Side-chain replacements in a nanobody against a helix-turn-helix regulator

The target was a helix-turn-helix transcriptional regulator from Actinomycetes, possibly a single domain of the full protein: MTLMDTMTRPTLTRRERVVLARLDEEVTLEEIARELYVTRNTVKSQVRSVYRKLGISSRAEAVRAAKGLDLR

The starting design was a nanobody, numbered here sequentially along its chain: QVQLQESGGGLVQAGGSLRLSCAASGSISRIFIMGWYRQAPGKQRELVAAIYGKTVTSYANSVKGRFTISRDNAANTVYLQMNSLKPEDTAVYYCNVRLVDRGYRVFAYWGQGTQVTVSS

Co-folded model of the target and the binder:
Amino acid sequence: MTLMDTMTRPTLTRRERVVLARLDEEVTLEEIARELYVTRNTVKSQVRSVYRKLGISSRAEAVRAAKGLDLR
Amino acid sequence: QVQLQESGGGLVQAGGSLRLSCAASGSISRIFIMGWYRQAPGKQRELVAAIYGKTVTSYANSVKGRFTISRDNAANTVYLQMNSLKPEDTAVYYCNVRLVDRGYRVFAYWGQGTQVTVSS
């Protein structure tokens, strides 16, 4: 028997996918921001949004999730 | 719409083993995480084990070496082999699957839970 999520079906935006694909255990948000020509605060916001949308809570988990999504 | 069918819980003596199963069916897009969570009375739900994609696994420290997560590549089914069970493993165990469609919408489904009780 399954509980269905009927009201929260967020979409990973292209920017979020790009940010997620660049995460690893050692990269800094500043480095990602430099590569993407955006501010550190923009990257931080994107990371927070990805964590919320995927239901994850750590960078290690985000790296694993990126592999499961075939983003790396 | 995805349905999850959980099975395999029950009562077992400490040191024993159980194998949990969770089969996902229905309108299955790409599953990128399958996992097991547990919740004991008065505690928050915690991750026990997960598979990311087809092969990358993660385990809670408290179960490493005793529990093994696996998936059937063809059947969208995830298993949790639980060996050397301890009373502190007593909890309701929940299957969770997370999937994504072609448009990158993210869906999450939870099982109803199966009770695992480990007696001393």

All three binding loops touched the target. In CDR1, Arg30 formed a salt bridge with target Asp70, while Phe32 lay against target Leu54, Gly68 and Leu69. In CDR2, Tyr52, Val56 and Ser58 gathered around target Arg64, and Tyr52 also hydrogen-bonded to target Glu61. CDR3 ran alongside the target's loop from Arg9 to Leu12 and also reached its Arg17, Leu54, Gly55 and Leu69.

All structures and binding effects described here were computed, not measured, and could be mistaken. Each design was made from, and compared with, the best one so far, called the template.

1. The first design changed arginine 98 to tyrosine, in CDR3, and the predicted call was a large reduction in binding. Arg98 had hydrogen-bonded to the backbone of target Leu54 and Gly55, whereas the tyrosine design could not be placed on the target with confidence. Arginine carries several hydrogen-bond donors on a flexible chain, which suits backbone carbonyls, and a rigid ring with one hydroxyl probably could not stand in for it.

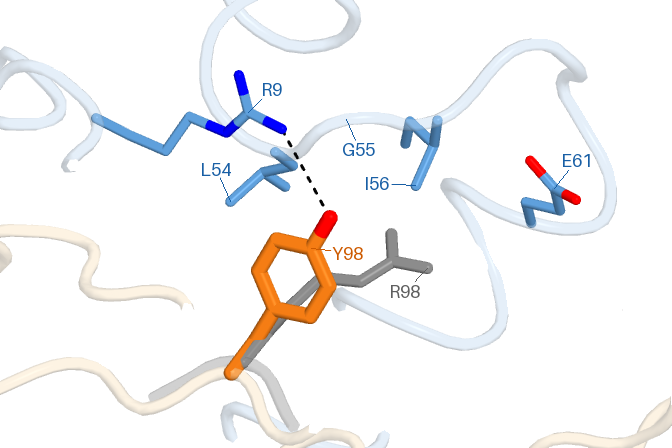
Arginine 98 to tyrosine near target Leu54, Gly55 and Ile56, with the old side chain in gray, the new one in orange and target residues in blue. Throughout, dashed lines are the polar contacts of just the one model drawn; a bond that most other predictions lack is treated as absent in the text.

2. For tyrosine 104 to histidine, also in CDR3, the computed reading was a steep loss in affinity. Tyr104 had shared a backbone hydrogen bond with target Leu12 and rested against target Leu12 and Arg17. With histidine, no reliable binding mode emerged. The smaller, more polar ring may have covered too little of this surface.

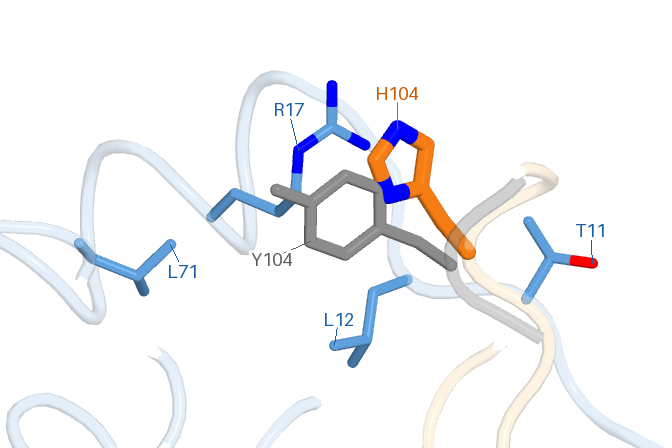
Tyrosine 104 to histidine, with target Leu12, Arg17 and Leu71.

3. Swapped into the template, tyrosine 104 to glutamine severely impaired predicted binding. The tyrosine's contacts with target Leu12 and Arg17 again gave way to an uncertain placement. Glutamine can make the same backbone hydrogen bond, so the missing ring was the likelier cause.

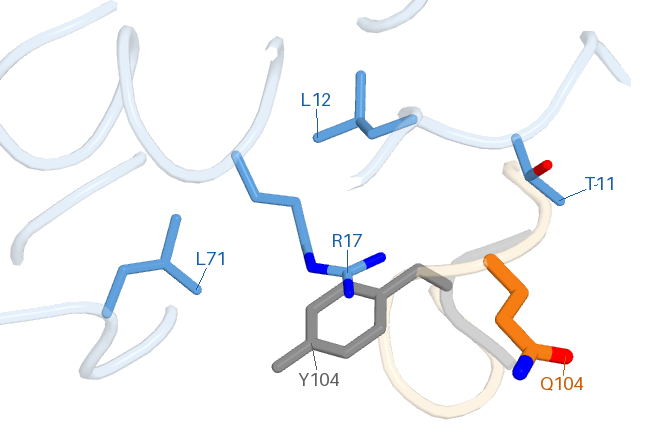
Tyrosine 104 to glutamine, with target Leu12, Arg17 and Leu71.

4. In silico, replacing serine 58 with leucine in CDR2 improved affinity over the template. Serine had touched only target Arg64, while leucine reached Glu61 as well. Charged residues have nonpolar stems, and leucine plausibly gained by lying across them. The binder's Thr57 also acquired a backbone hydrogen bond to target Arg64, its Tyr52 met target Ala65, and its Arg30 hydrogen-bonded to the backbone of target Gly68. This design became the template.

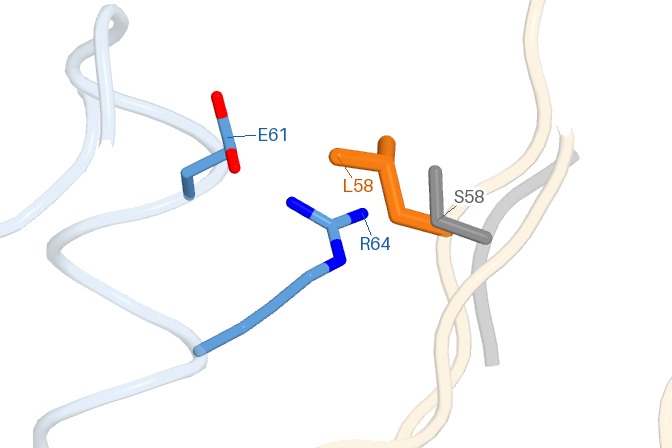
Serine 58 to leucine, with target Glu61 and Arg64.

5. Changing arginine 30 to methionine in CDR1 was predicted to reduce affinity compared with the template. Methionine kept the arginine's contact with target Leu69, but lost the salt bridge to Asp70 and the hydrogen bonds to the backbone of Gly68 and Leu69. A long nonpolar chain apparently could not make up for the charged tip, so Arg30 stayed.

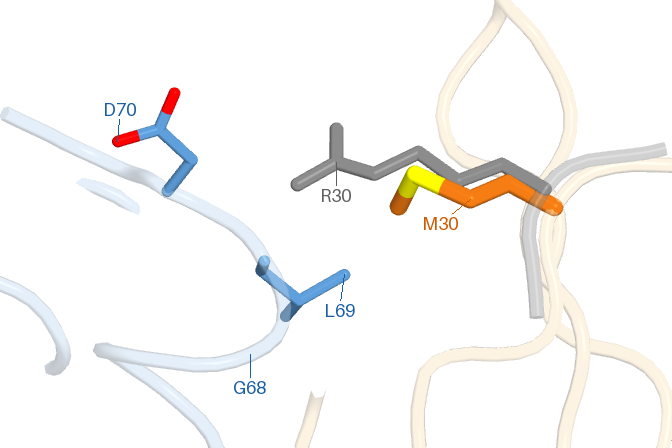
Arginine 30 to methionine, with target Gly68, Leu69 and Asp70.

6. The next design changed leucine 58 to asparagine, and the predicted call was weaker binding. Like the original serine, asparagine touched target Arg64 but not Glu61. The binder also lost Tyr52's contact with target Ala65, Val56's with target Lys67, and Thr57's hydrogen bond to target Arg64. This suggested that a nonpolar side chain at 58 helped seat the whole loop.

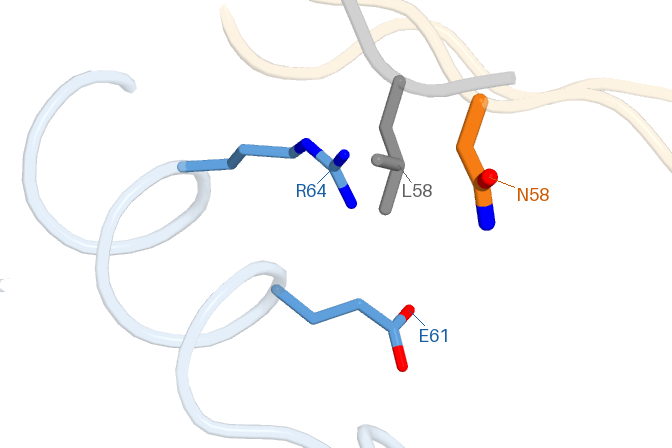
Leucine 58 to asparagine, with target Glu61 and Arg64.

7. For tyrosine 104 to lysine, the computed reading was a large drop in affinity. Where tyrosine had lain against target Leu12 and Arg17, lysine gave no dependable arrangement. It offered no flat face, and its positive charge may have been unwelcome beside Arg17.

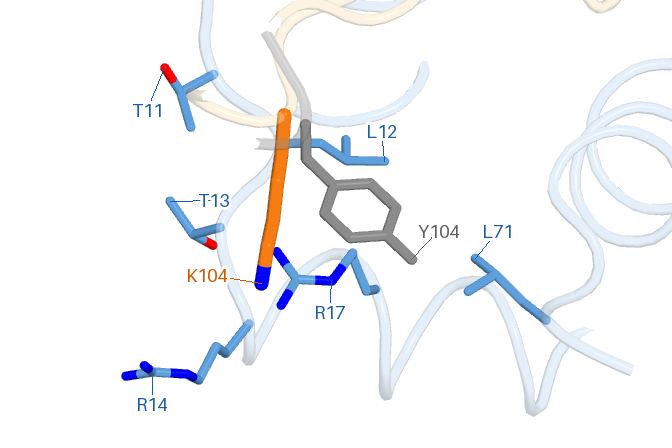
Tyrosine 104 to lysine, laid onto the template's pose, with target Leu12, Arg14, Arg17 and Leu71.

8. Swapped into the template that now carried Leu58, arginine 98 to tyrosine again sharply impaired predicted binding. No convincing complex remained once the arginine that bonded to target Leu54 and Gly55 was gone. The added CDR2 contacts evidently did not compensate.

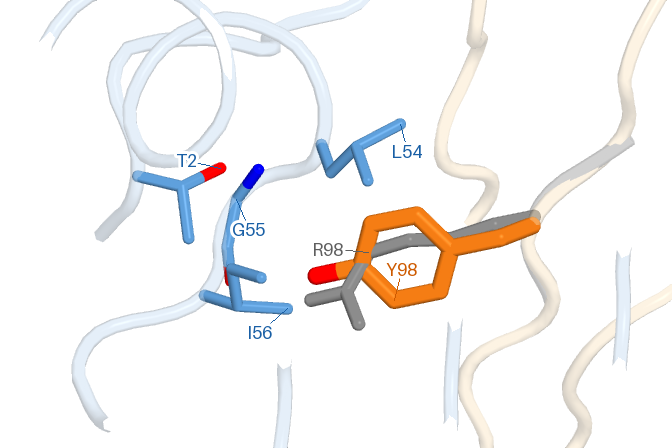
Arginine 98 to tyrosine, laid onto the template's pose, with target Leu54, Gly55 and Ile56.

9. In silico, combining phenylalanine 32 to tryptophan with valine 106 to glutamine left affinity far below the template's. Phe32 had touched target Leu54 and Leu69, while Val106, in CDR3, had touched Leu54 and shared a backbone hydrogen bond with target Pro10. The new design had no well-defined position on the target. Tryptophan may have crowded the leucines, or glutamine may have been too polar for them, but the two effects could not be separated.

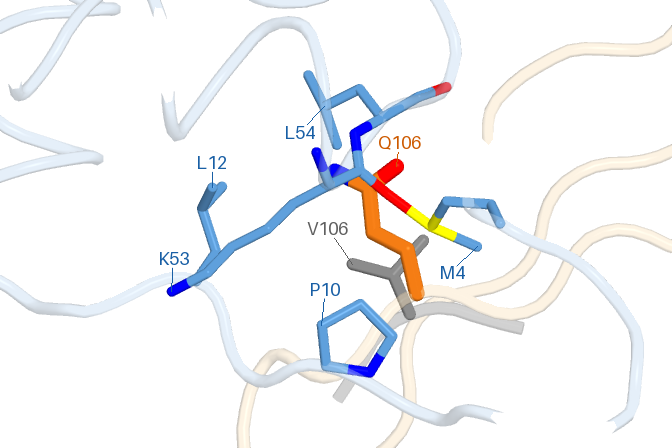
Valine 106 to glutamine, laid onto the template's pose, with target Pro10, Leu12, Lys53 and Leu54.

10. Phenylalanine 32 to glutamate together with alanine 108 to valine was predicted to reduce affinity greatly. Glu32 kept contact with target Leu69 but lost Leu54. In CDR3, Ala108 had only grazed target Met4 and Thr6, and valine only grazed Lys53. The binder's Arg30 lost its contacts with target Gly68 and Leu69, although its Ile33 gained Leu69 and its Tyr104 gained target Leu71. A charge among leucines seemed the likelier problem, though neither replacement was tested alone.

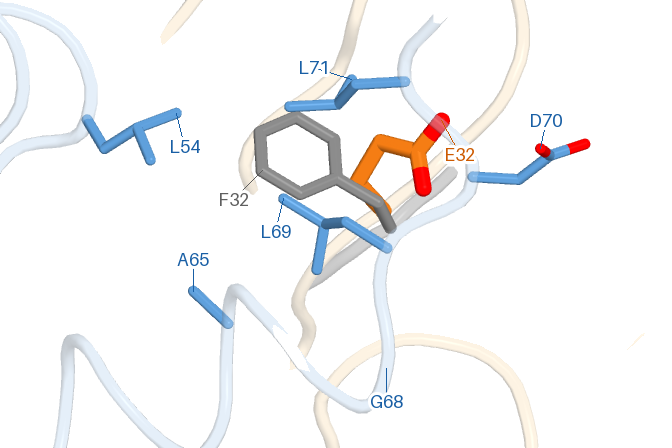
Phenylalanine 32 to glutamate, with target Leu54, Ala65, Gly68 and Leu69.

11. Another design changed threonine 57 to aspartate in CDR2, and the predicted call was essentially unchanged binding. Both residues hydrogen-bonded to target Arg64 through their own backbone, which may be why one small polar side chain served as well as another. The template kept Thr57.

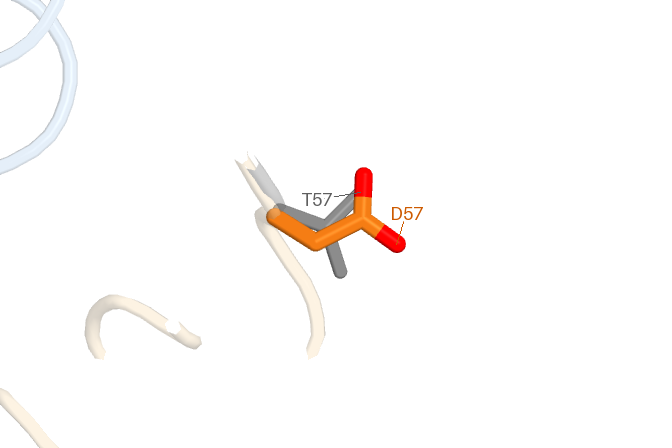
Threonine 57 to aspartate, with no target residue close enough to be drawn.

12. For phenylalanine 32 to tyrosine with valine 100 to arginine, the computed reading was a heavy loss in affinity. Phe32 had lain against target Leu54 and Leu69, and Val100, in CDR3, against Leu69. The altered binder found no trustworthy placement. Both replacements brought polar groups to a nonpolar patch, so either or both could have been responsible.

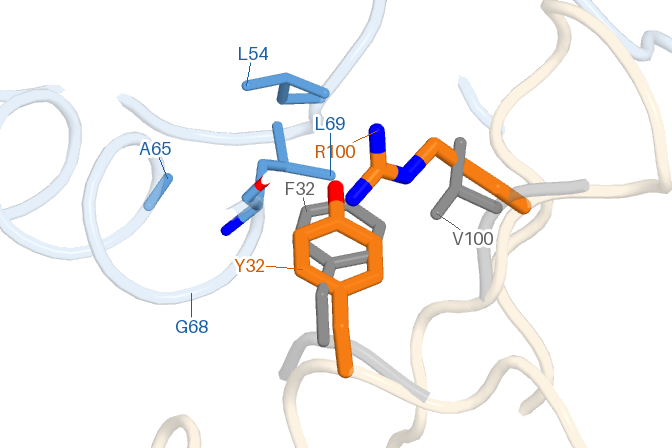
Phenylalanine 32 to tyrosine and valine 100 to arginine, laid onto the template's pose, with target Leu54, Ala65, Gly68 and Leu69.

13. Swapped into the template together, valine 106 to isoleucine and phenylalanine 107 to glutamate boosted predicted binding. Ile106 kept the backbone hydrogen bond with target Pro10 and the contact with Leu54, and its extra carbon reached Leu12. Glu107 lay against target Arg9, as phenylalanine had, and added a salt bridge to it. Elsewhere, the binder's Tyr104 gained target Leu71, while its Arg30 lost hold of target Leu69. Both replacements made chemical sense, and the credit could not be divided. The pair was carried forward in the new template.

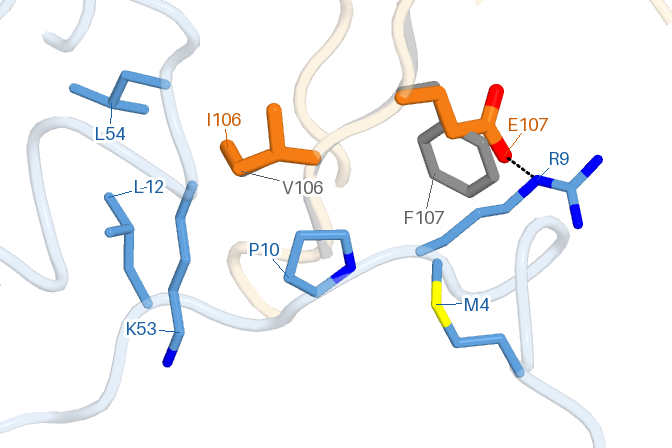
Valine 106 to isoleucine and phenylalanine 107 to glutamate, with target Arg9, Pro10, Leu12 and Leu54.

14. In silico, affinity declined sharply from the template's when threonine 57 was changed to isoleucine. The backbone hydrogen bond to target Arg64 disappeared, Ile57 made no lasting contact, and the binder shifted on the target. Since aspartate had been tolerated, this position may favor a small polar residue, but the contacts did not explain so large an effect.

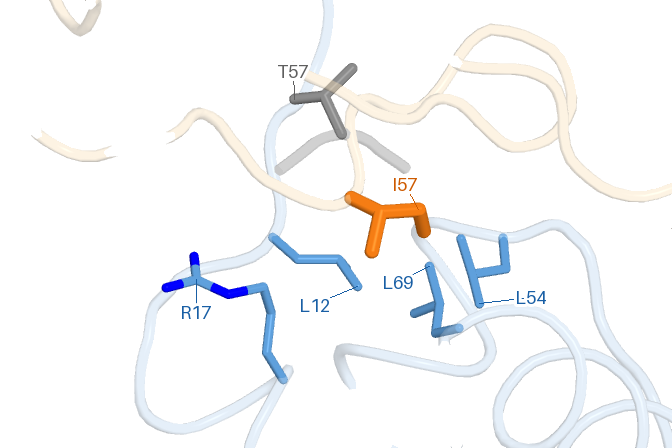
Threonine 57 to isoleucine, with the old binder laid onto the new pose and target Leu12, Arg17, Leu54 and Leu69 drawn.

15. Tyrosine 104 to tryptophan, compared with the template, was predicted to enhance affinity. In this template, tyrosine had rested on target Arg17 and Leu71. Tryptophan kept those contacts and the backbone hydrogen bond with Leu12, while spreading onto Leu12 and Leu69. The binder's framework residue Leu47 gained target Glu61 and its Leu58 gained target Ala60, although its Ile106 lost target Leu12. Taken with the histidine, glutamine and lysine designs, this pointed to a site that rewarded a broad, largely nonpolar ring. This design became the template.

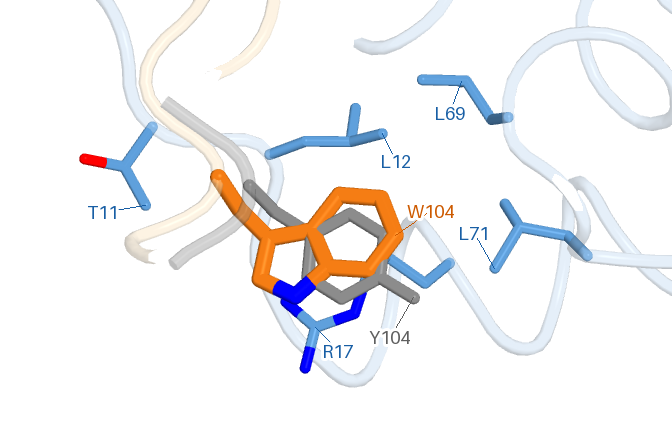
Tyrosine 104 to tryptophan, with target Leu12, Arg17, Leu69 and Leu71.

16. Arginine 98 to tyrosine was tried on this template too, and the predicted call was much weaker binding. Arg98 had lain against target Gly55 and hydrogen-bonded to its backbone and that of Leu54. With tyrosine, the binder's placement was once more unresolved. The same result on different templates supported the idea that this arginine was an anchor.

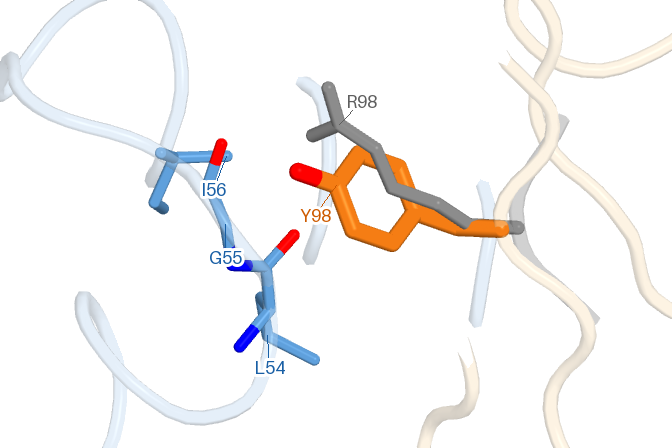
Arginine 98 to tyrosine, laid onto the template's pose, with target Leu54, Gly55 and Ile56.

17. For glycine 103 to arginine, in CDR3, the computed reading was no real difference in affinity. Both residues merely brushed target Thr11, so the long side chain probably pointed into solvent. The template kept Gly103.

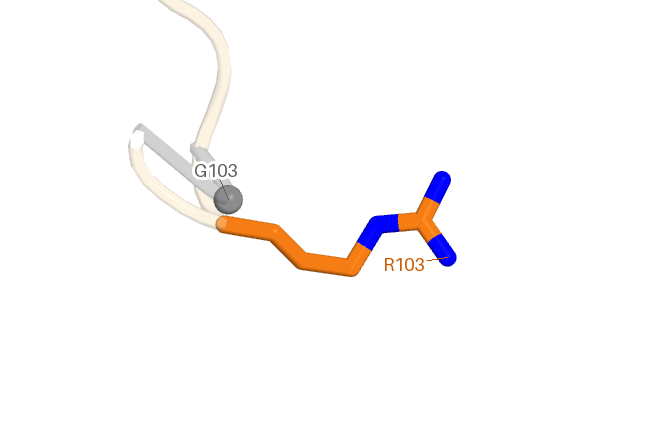
Glycine 103 to arginine, with no target residue close enough to be drawn.

18. Swapped into the template, isoleucine 106 to proline badly impaired predicted binding. Proline still touched target Leu54 and added Lys53, but the backbone hydrogen bond with target Pro10 was lost, plausibly because proline has no amide hydrogen to donate. The binder's Arg30 also lost its bonds to target Gly68 and Asp70, and its Leu47 left target Glu61, while its Phe32 gained target Ala65. Ile106 stayed.

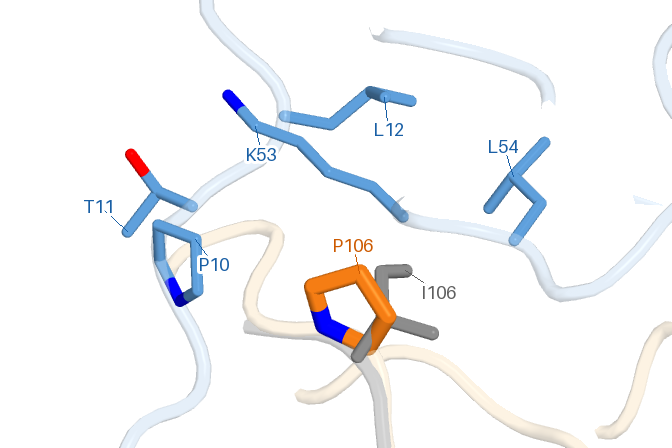
Isoleucine 106 to proline, with target Pro10, Leu12, Lys53 and Leu54.

The best design overall was design 15, which carried serine 58 to leucine, tyrosine 104 to tryptophan, valine 106 to isoleucine and phenylalanine 107 to glutamate. It was predicted to bind far better than the starting design, with a confidently modelled interface.

Its sequence was: QVQLQESGGGLVQAGGSLRLSCAASGSISRIFIMGWYRQAPGKQRELVAAIYGKTVTLYANSVKGRFTISRDNAANTVYLQMNSLKPEDTAVYYCNVRLVDRGWRIEAYWGQGTQVTVSS

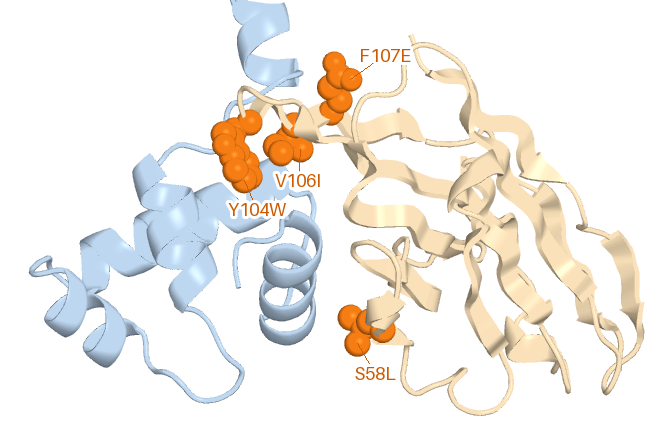
The whole final complex, with the target in pale blue, the binder in pale orange and the side chains that differ from the start as orange spheres.

Against this target, the predictions favored nonpolar cover for the leucines. A large aromatic at binder position 104, with tryptophan the best tried, spanned target Leu12, Arg17, Leu69 and Leu71. The binder's Phe32, Val100 and Ile106 covered target Leu54 and Leu69, though the case for those side chains rested largely on paired replacements. Leucine at 58 suited the stems of target Glu61 and Arg64.

They also favored polar anchors around that cover: arginine at binder position 98 for the backbone of target Leu54 and Gly55, arginine at 30 for target Asp70, and possibly glutamate at 107 for target Arg9. Backbone hydrogen bonds from binder positions 57, 104 and 106 to target Arg64, Leu12 and Pro10 appeared worth preserving. The predictions argued against tyrosine at 98, methionine at 30, smaller polar or charged residues at 104, small polar residues at 58, isoleucine at 57 and proline at 106.